# Reading a minibinder's interface with a STAS domain, edit by edit

The binder covered a largely helical surface of a STAS domain-containing protein from Donghicola. Nonpolar side chains there lay among glutamines, charged residues and exposed backbone groups. The binder was a helical miniprotein of 94 residues.

Target sequence: MASDSLSTLTLEPDDWLDDPETAIGALSAAVATGEVCVDASGPRMLPAQVLQMLISARKSVEAQGGRFVLRAPSEGVVRSLTALGFADYFEGALQ

Starting binder: SSLEKLLEIAKENADDIIDRIEEKDEDEREKLIDRVLKYLIEEYKEFVKPASSKSKKIFKAIIKLIFNQILKHMKDKKKKEELEKIFEKALNEN

Here is the predicted structure of the unmutated complex.
Amino acid sequence: MASDSLSTLTLEPDDWLDDPETAIGALSAAVATGEVCVDASGPRMLPAQVLQMLISARKSVEAQGGRFVLRAPSEGVVRSLTALGFADYFEGALQ
Amino acid sequence: SSLEKLLEIAKENADDIIDRIEEKDEDEREKLIDRVLKYLIEEYKEFVKPASSKSKKIFKAIIKLIFNQILKHMKDKKKKEELEKIFEKALNEN
Repeated sequence: MASDSLSTLTLEPDDWLDDPETAIGALSAAVATGEVCVDASGPRMLPAQVLQMLISARKSVEAQGGRFVLRAPSEGVVRSLTALGFADYFEGALQ
Repeated sequence: SSLEKLLEIAKENADDIIDRIEEKDEDEREKLIDRVLKYLIEEYKEFVKPASSKSKKIFKAIIKLIFNQILKHMKDKKKKEELEKIFEKALNEN
């Protein structure tokens, strides 16, 4: 019973670092709907600060019984997760 | 303020990375710390160094916080000093 009205957030590390308040706001809005879906296909690497924004969003949405999805992570995103020690953490959330 | 929120995110990020480090046995901890610190230096070069002057100051402070918090967990004094020098050099190239 997935909602077709739920949107996918595009992972844009340059933009999220330059305007983190807007990025955090968008993630918080997604948390409020019960599903956080992030398209990770574009980035060449994932900055540690952006990773933390994703971790915070996942913790928040799962605390209320929702779900977190990291969609189509690029090779660079996967390498970043591995380098930072978070590959296992995100394994169950990958699509 | 937005700066205060960003600093709290950075502290949580460092804590979460440290938790992953502490899950490793002793032989793997130093390797993971080394890998993470080198990754942060590359992140600085990729995202922070080319940023606008205003954004750069903020992100530089954030990356220094994360780097230094994680560096505290490295036991190899020679490697610790080496990584510190590499990071300071990267910070000062701009």

All structures and effects described here came from computation, not experiment. Each variant carried one binder edit and was compared with the reference, the best design up to that point.

## 1. F47Y

The binder's Phe47, in helix 2, lay against target Pro13, Asp14, Leu17, Met45 and Pro47. F47Y was predicted to roughly preserve affinity. Tyrosine kept the same partners, suggesting that the ring did the work and the hydroxyl added little. The reference stayed unchanged.

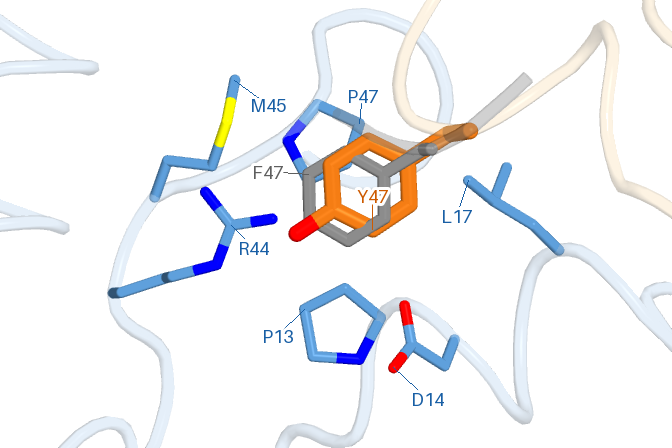
F47Y beside target Pro13, Leu17, Met45 and Pro47, with the old side chain gray, the new one orange and target residues blue. These views use one predicted model apiece and draw its polar contacts as dashes; a bond that most other predictions lack is treated as absent in the text.

## 2. E43L

Binder Glu43, also in helix 2, touched target Pro47 and Ala48 and hydrogen-bonded to Gln49 and the Ala48 backbone. The E43L complex was predicted to bind far less tightly. No reliable binding arrangement emerged, plausibly because leucine cannot accept those hydrogen bonds.

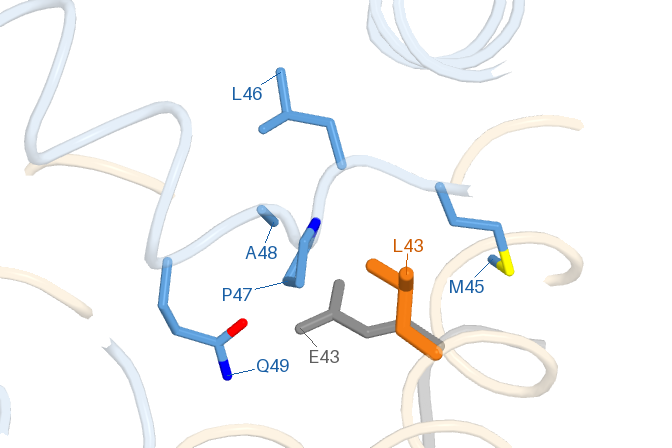
E43L near target Pro47, Ala48 and Gln49.

## 3. N13R

In helix 1, binder Asn13 contacted target Ala48 and Gln52 and hydrogen-bonded to the Ala48 backbone. The N13R variant lost much of its predicted affinity. Its placement was uncertain, but a long, charged side chain may have been hard to accommodate here.

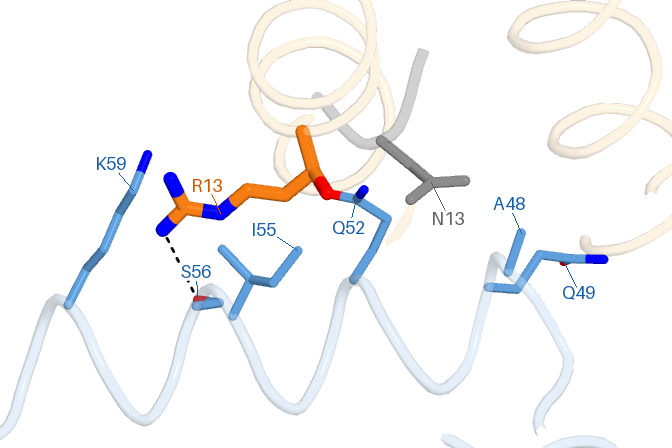
N13R with target Ala48, Gln49 and Gln52.

## 4. Y39W

Binder Tyr39, in helix 2, nestled among target Met45, Ser80, Ala83 and Leu84, hydrogen-bonding to Ser80 and the Leu46 backbone. Y39W was predicted to reduce affinity. The complex could not be modelled confidently. Tryptophan is bulkier and lacks the hydroxyl, and either difference could have mattered.

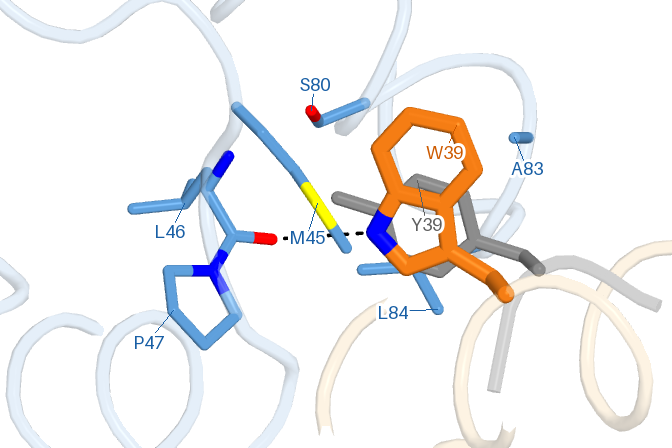
Y39W among target Met45, Leu46, Ser80 and Leu84.

## 5. E43H

Histidine replaced binder Glu43, which had bonded to target Gln49 and the Ala48 backbone. The complex was expected to bind far less tightly, and its geometry was unresolved. Polarity alone seemed insufficient, perhaps because a ring could not match the carboxylate's reach and charge.

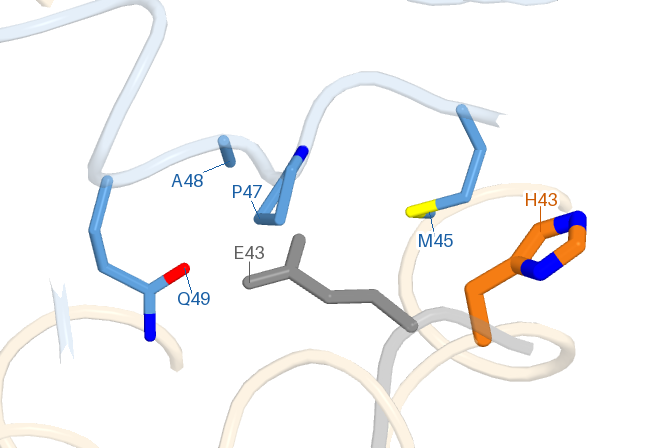
E43H beside target Pro47, Ala48 and Gln49.

## 6. R20Y

Binder Arg20, in helix 1, rested on target Phe86 and hydrogen-bonded to the Gly85 backbone. The R20Y variant lost predicted affinity. No dependable model showed its contacts. The site may have preferred a flexible, positively charged chain to a rigid ring.

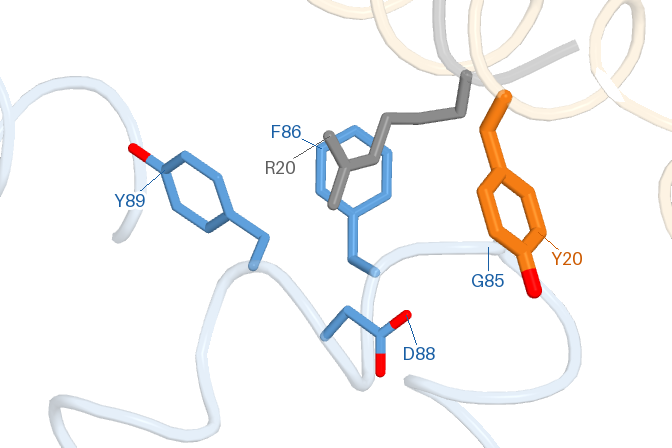
R20Y near target Gly85 and Phe86.

## 7. N13L

Leucine replaced binder Asn13, the hydrogen-bond partner of the target's Ala48 backbone. N13L was predicted to leave affinity about the same. Leucine still touched Ala48 and Gln52, while binder Ile9 lost contact with target Ile24. Nonpolar packing apparently made up for the missing bond, but the edit was not adopted.

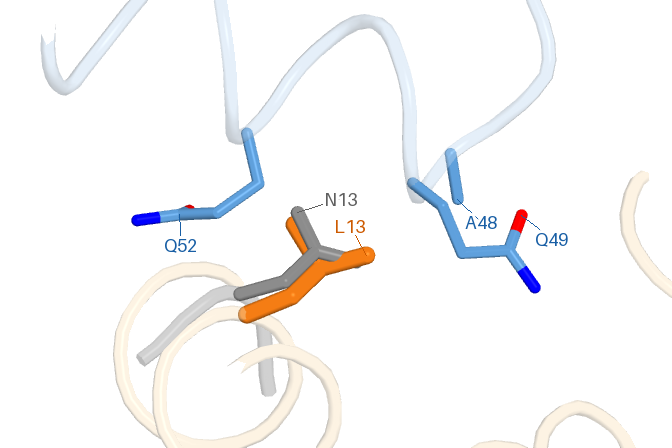
N13L against target Ala48 and Gln52.

## 8. R35V

From helix 2, binder Arg35 touched target Ala83 and hydrogen-bonded to the backbones of Thr82 and Ala83. The R35V complex was computed to bind less tightly. Its orientation was uncertain, and short, nonpolar valine could not have supplied those bonds.

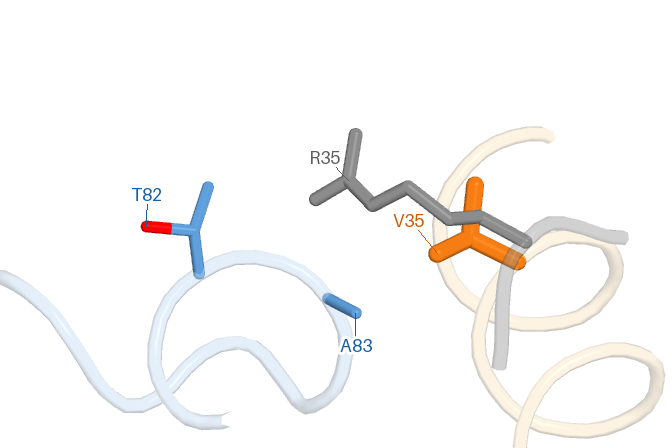
R35V near target Thr82 and Ala83.

## 9. E43V

Valine took the place of binder Glu43, which had met target Pro47, Ala48 and Gln49. The variant suffered a large loss of predicted affinity and yielded no trustworthy complex. A smaller nonpolar group evidently served no better than leucine, again pointing to the missing carboxylate.

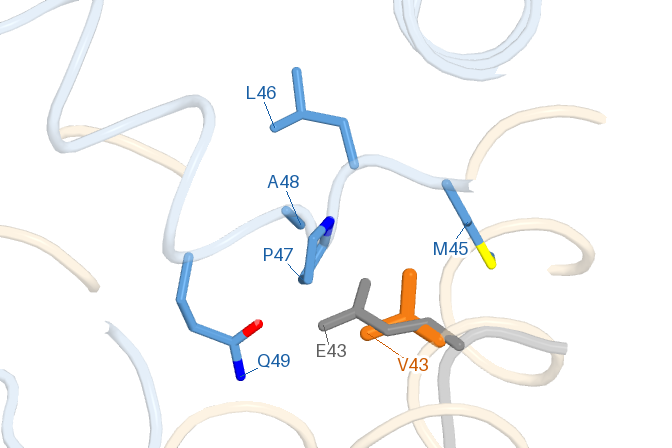
E43V with target Pro47, Ala48 and Gln49.

## 10. R35T

Threonine replaced binder Arg35, which had reached the backbone of target Thr82 and Ala83. R35T was predicted to reduce affinity. Threonine only grazed Ala83, probably being too short to bond there despite its hydroxyl. Binder Glu43 gained a hydrogen bond to the target's Gln49 backbone, while binder Glu46 lost contact with target Met45.

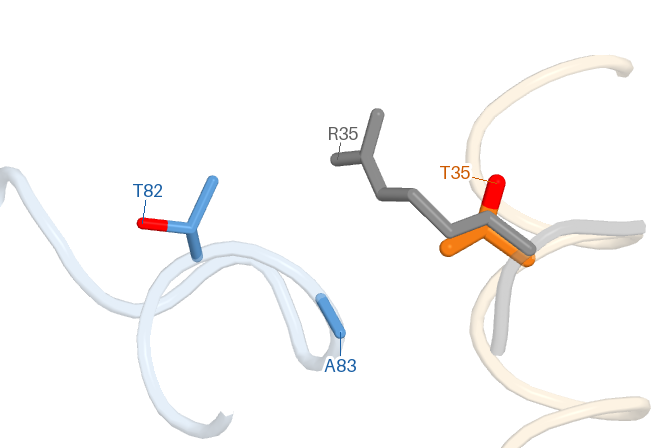
R35T beside target Thr82 and Ala83.

## 11. L6Q

Binder Leu6, early in helix 1, leaned on target Pro20. The L6Q complex was predicted to bind far more tightly, and it became the reference.

Gln6 kept the Pro20 contact, and its backbone hydrogen-bonded to target Gln49. Binder Ser2 and Ile9 lost contact with target Glu21 and Ile24, respectively, and binder Arg35 lost its bond to the Ala83 backbone. Helix 1 may have settled differently, although the contacts did not fully explain so large a gain.

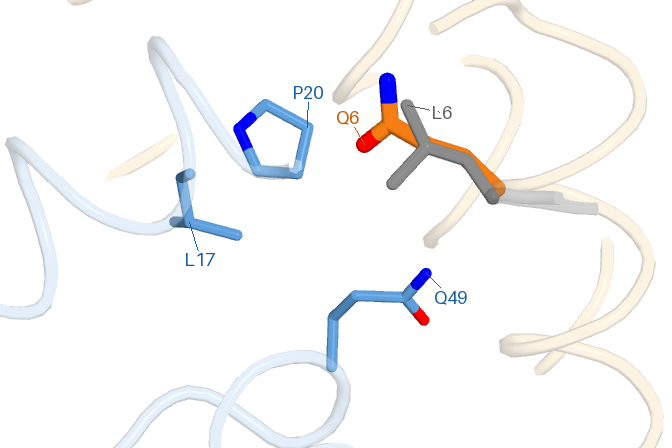
L6Q with target Leu17, Pro20 and Gln49.

## 12. S1K

Ser1, at the binder's N-terminus, had no stable contact with the target. The S1K variant lost much of the reference's predicted affinity. Lysine made no lasting contact either, though binder Asn13 lost a hydrogen bond to target Gln52. The contacts left the size of this drop unexplained.

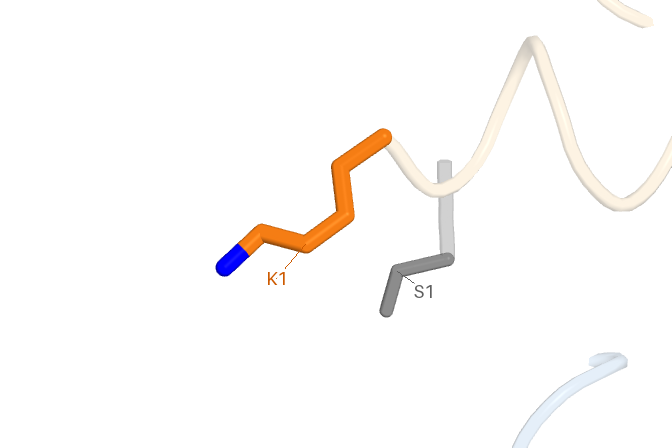
S1K, with the old binder laid onto the new pose and no target residue close enough to draw.

## 13. I66D

Binder Ile66, in helix 3, only brushed target Gln49. I66D was predicted to reduce affinity sharply. Aspartate made no consistent target contact. Binder Arg35 regained its Ala83 bond, but binder Gln6 and Ile9 lost their contacts with Gln49, and Asn13 its bond to the target's Ala48 backbone. A charge here may have disturbed the helix packing that positioned them.

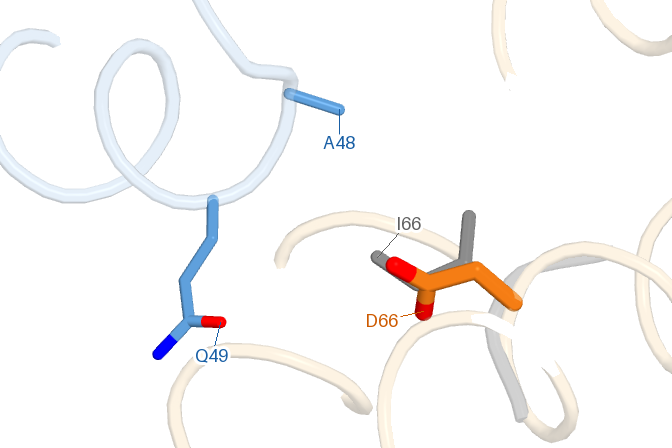
I66D near target Ala48 and Gln49.

## 14. E43M

In the L6Q reference, binder Glu43 touched target Pro47 and bonded to the Ala48 backbone. The E43M complex was expected to bind far less tightly and could not be placed reliably. Methionine offered similar length and flexibility, so the carboxylate again seemed to be what mattered.

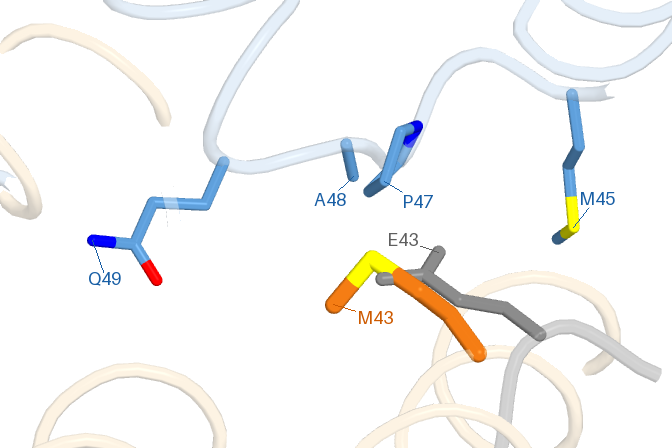
E43M beside target Met45, Pro47 and Ala48.

## 15. R35I

Binder Arg35 now touched target Ala83 and bonded to the Thr82 backbone. The R35I variant showed a steep fall in predicted affinity, with no well-defined complex. Like valine, isoleucine presumably lacked both the reach and the hydrogen-bond donors.

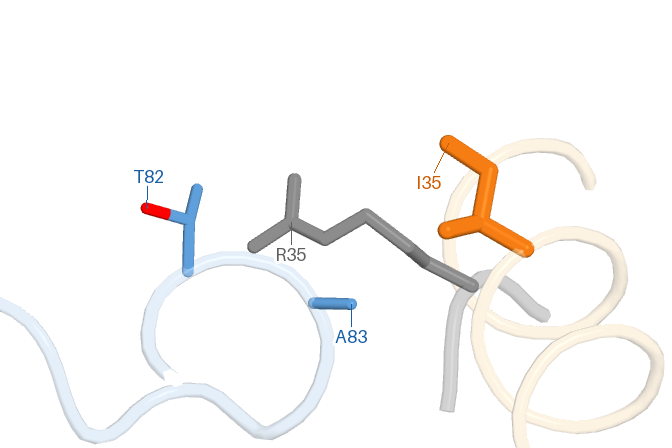
R35I with target Thr82 and Ala83.

## 16. R20K

Lysine replaced binder Arg20, which had contacted target Phe86 and the Gly85 backbone. R20K was predicted to enhance affinity, making L6Q/R20K the reference.

Lys20 lay on Phe86 without the Gly85 bond, so losing that bond was unlikely to explain tyrosine's earlier result. Binder Phe59 gained contact with target Asp18, while binder Asp16 lost contact with Phe86. A slimmer chain that kept the positive charge may have fitted more easily.

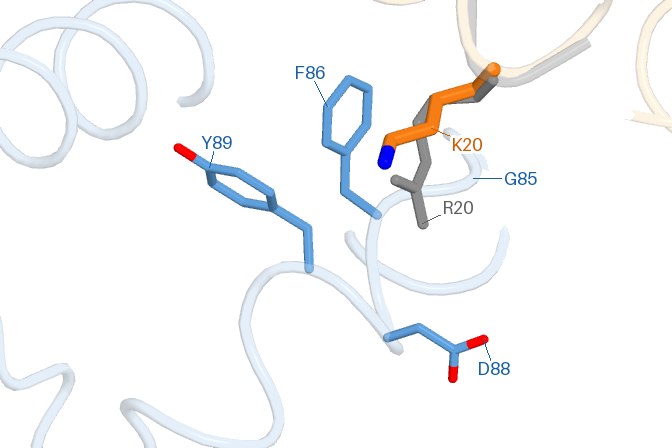
R20K beside target Gly85 and Phe86.

## 17. R35F

Phenylalanine replaced binder Arg35, which still met target Ala83 and the Thr82 backbone. The complex was computed to bind far less tightly, and no convincing arrangement was found. Bulk apparently could not substitute for a long hydrogen-bond donor.

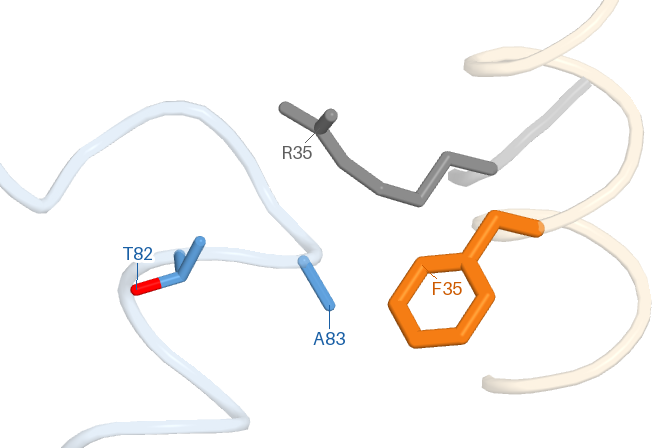
R35F near target Thr82 and Ala83.

## 18. N13M

In this reference, binder Asn13 touched target Ala48 and Gln52 and hydrogen-bonded to Gln52. The N13M variant gained predicted affinity and was retained.

Met13 kept both neighbors and also reached target Leu51 and Phe86. Binder Asp16 regained contact with Phe86 as binder Ile17 lost it. Methionine probably reached nonpolar surface that branched leucine had missed, without arginine's charge, although those variants were made on an earlier reference.

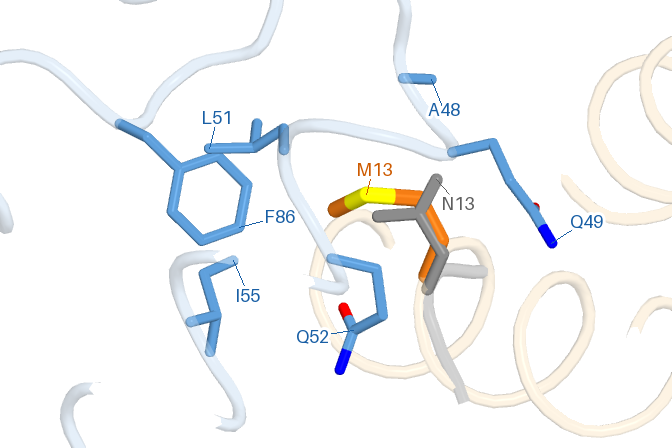
N13M among target Ala48, Leu51, Gln52 and Phe86.

## The resulting design

The best design overall was L6Q/N13M/R20K. It had a confidently modelled interface and was predicted to bind far more tightly than the starting binder.

Final binder: SSLEKQLEIAKEMADDIIDKIEEKDEDEREKLIDRVLKYLIEEYKEFVKPASSKSKKIFKAIIKLIFNQILKHMKDKKKKEELEKIFEKALNEN

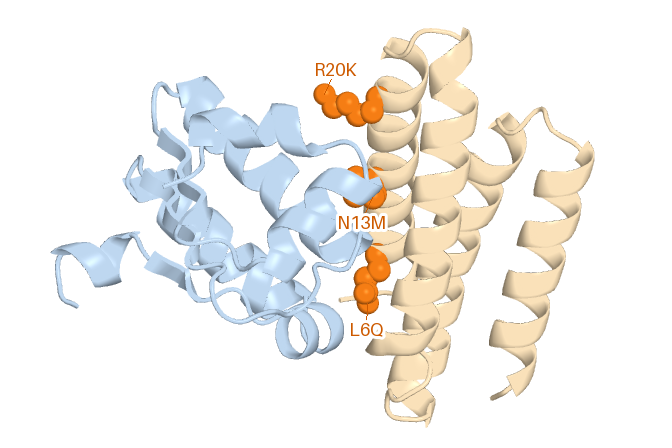
The final complex, with the target pale blue, the binder pale orange and the side chains that differ from the start as orange spheres.

## What this target wants from a binder

On binder helix 2, the predictions favored side chains that hydrogen-bond to the target's backbone: Glu43 at Ala48, Arg35 at Thr82 and Ala83, and Tyr39 at Leu46. Every replacement tried at these positions lowered predicted affinity. Position 47 accepted either phenylalanine or tyrosine against the patch around target Leu17 and Met45.

On helix 1, they favored glutamine at position 6 near target Pro20 and Gln49, flexible nonpolar methionine at 13 reaching Leu51 and Phe86, and lysine at 20 on Phe86. The final model also held salt bridges from binder Asp16 to target Lys59 and from binder Glu46 to target Arg44, neither tested by an edit.

The predictions argued against nonpolar residues or histidine at binder position 43, short or nonpolar residues at 35, tryptophan at 39, arginine at 13 and tyrosine at 20. They also disfavored lysine at 1 and aspartate at 66, so even positions with little or no target contact called for care.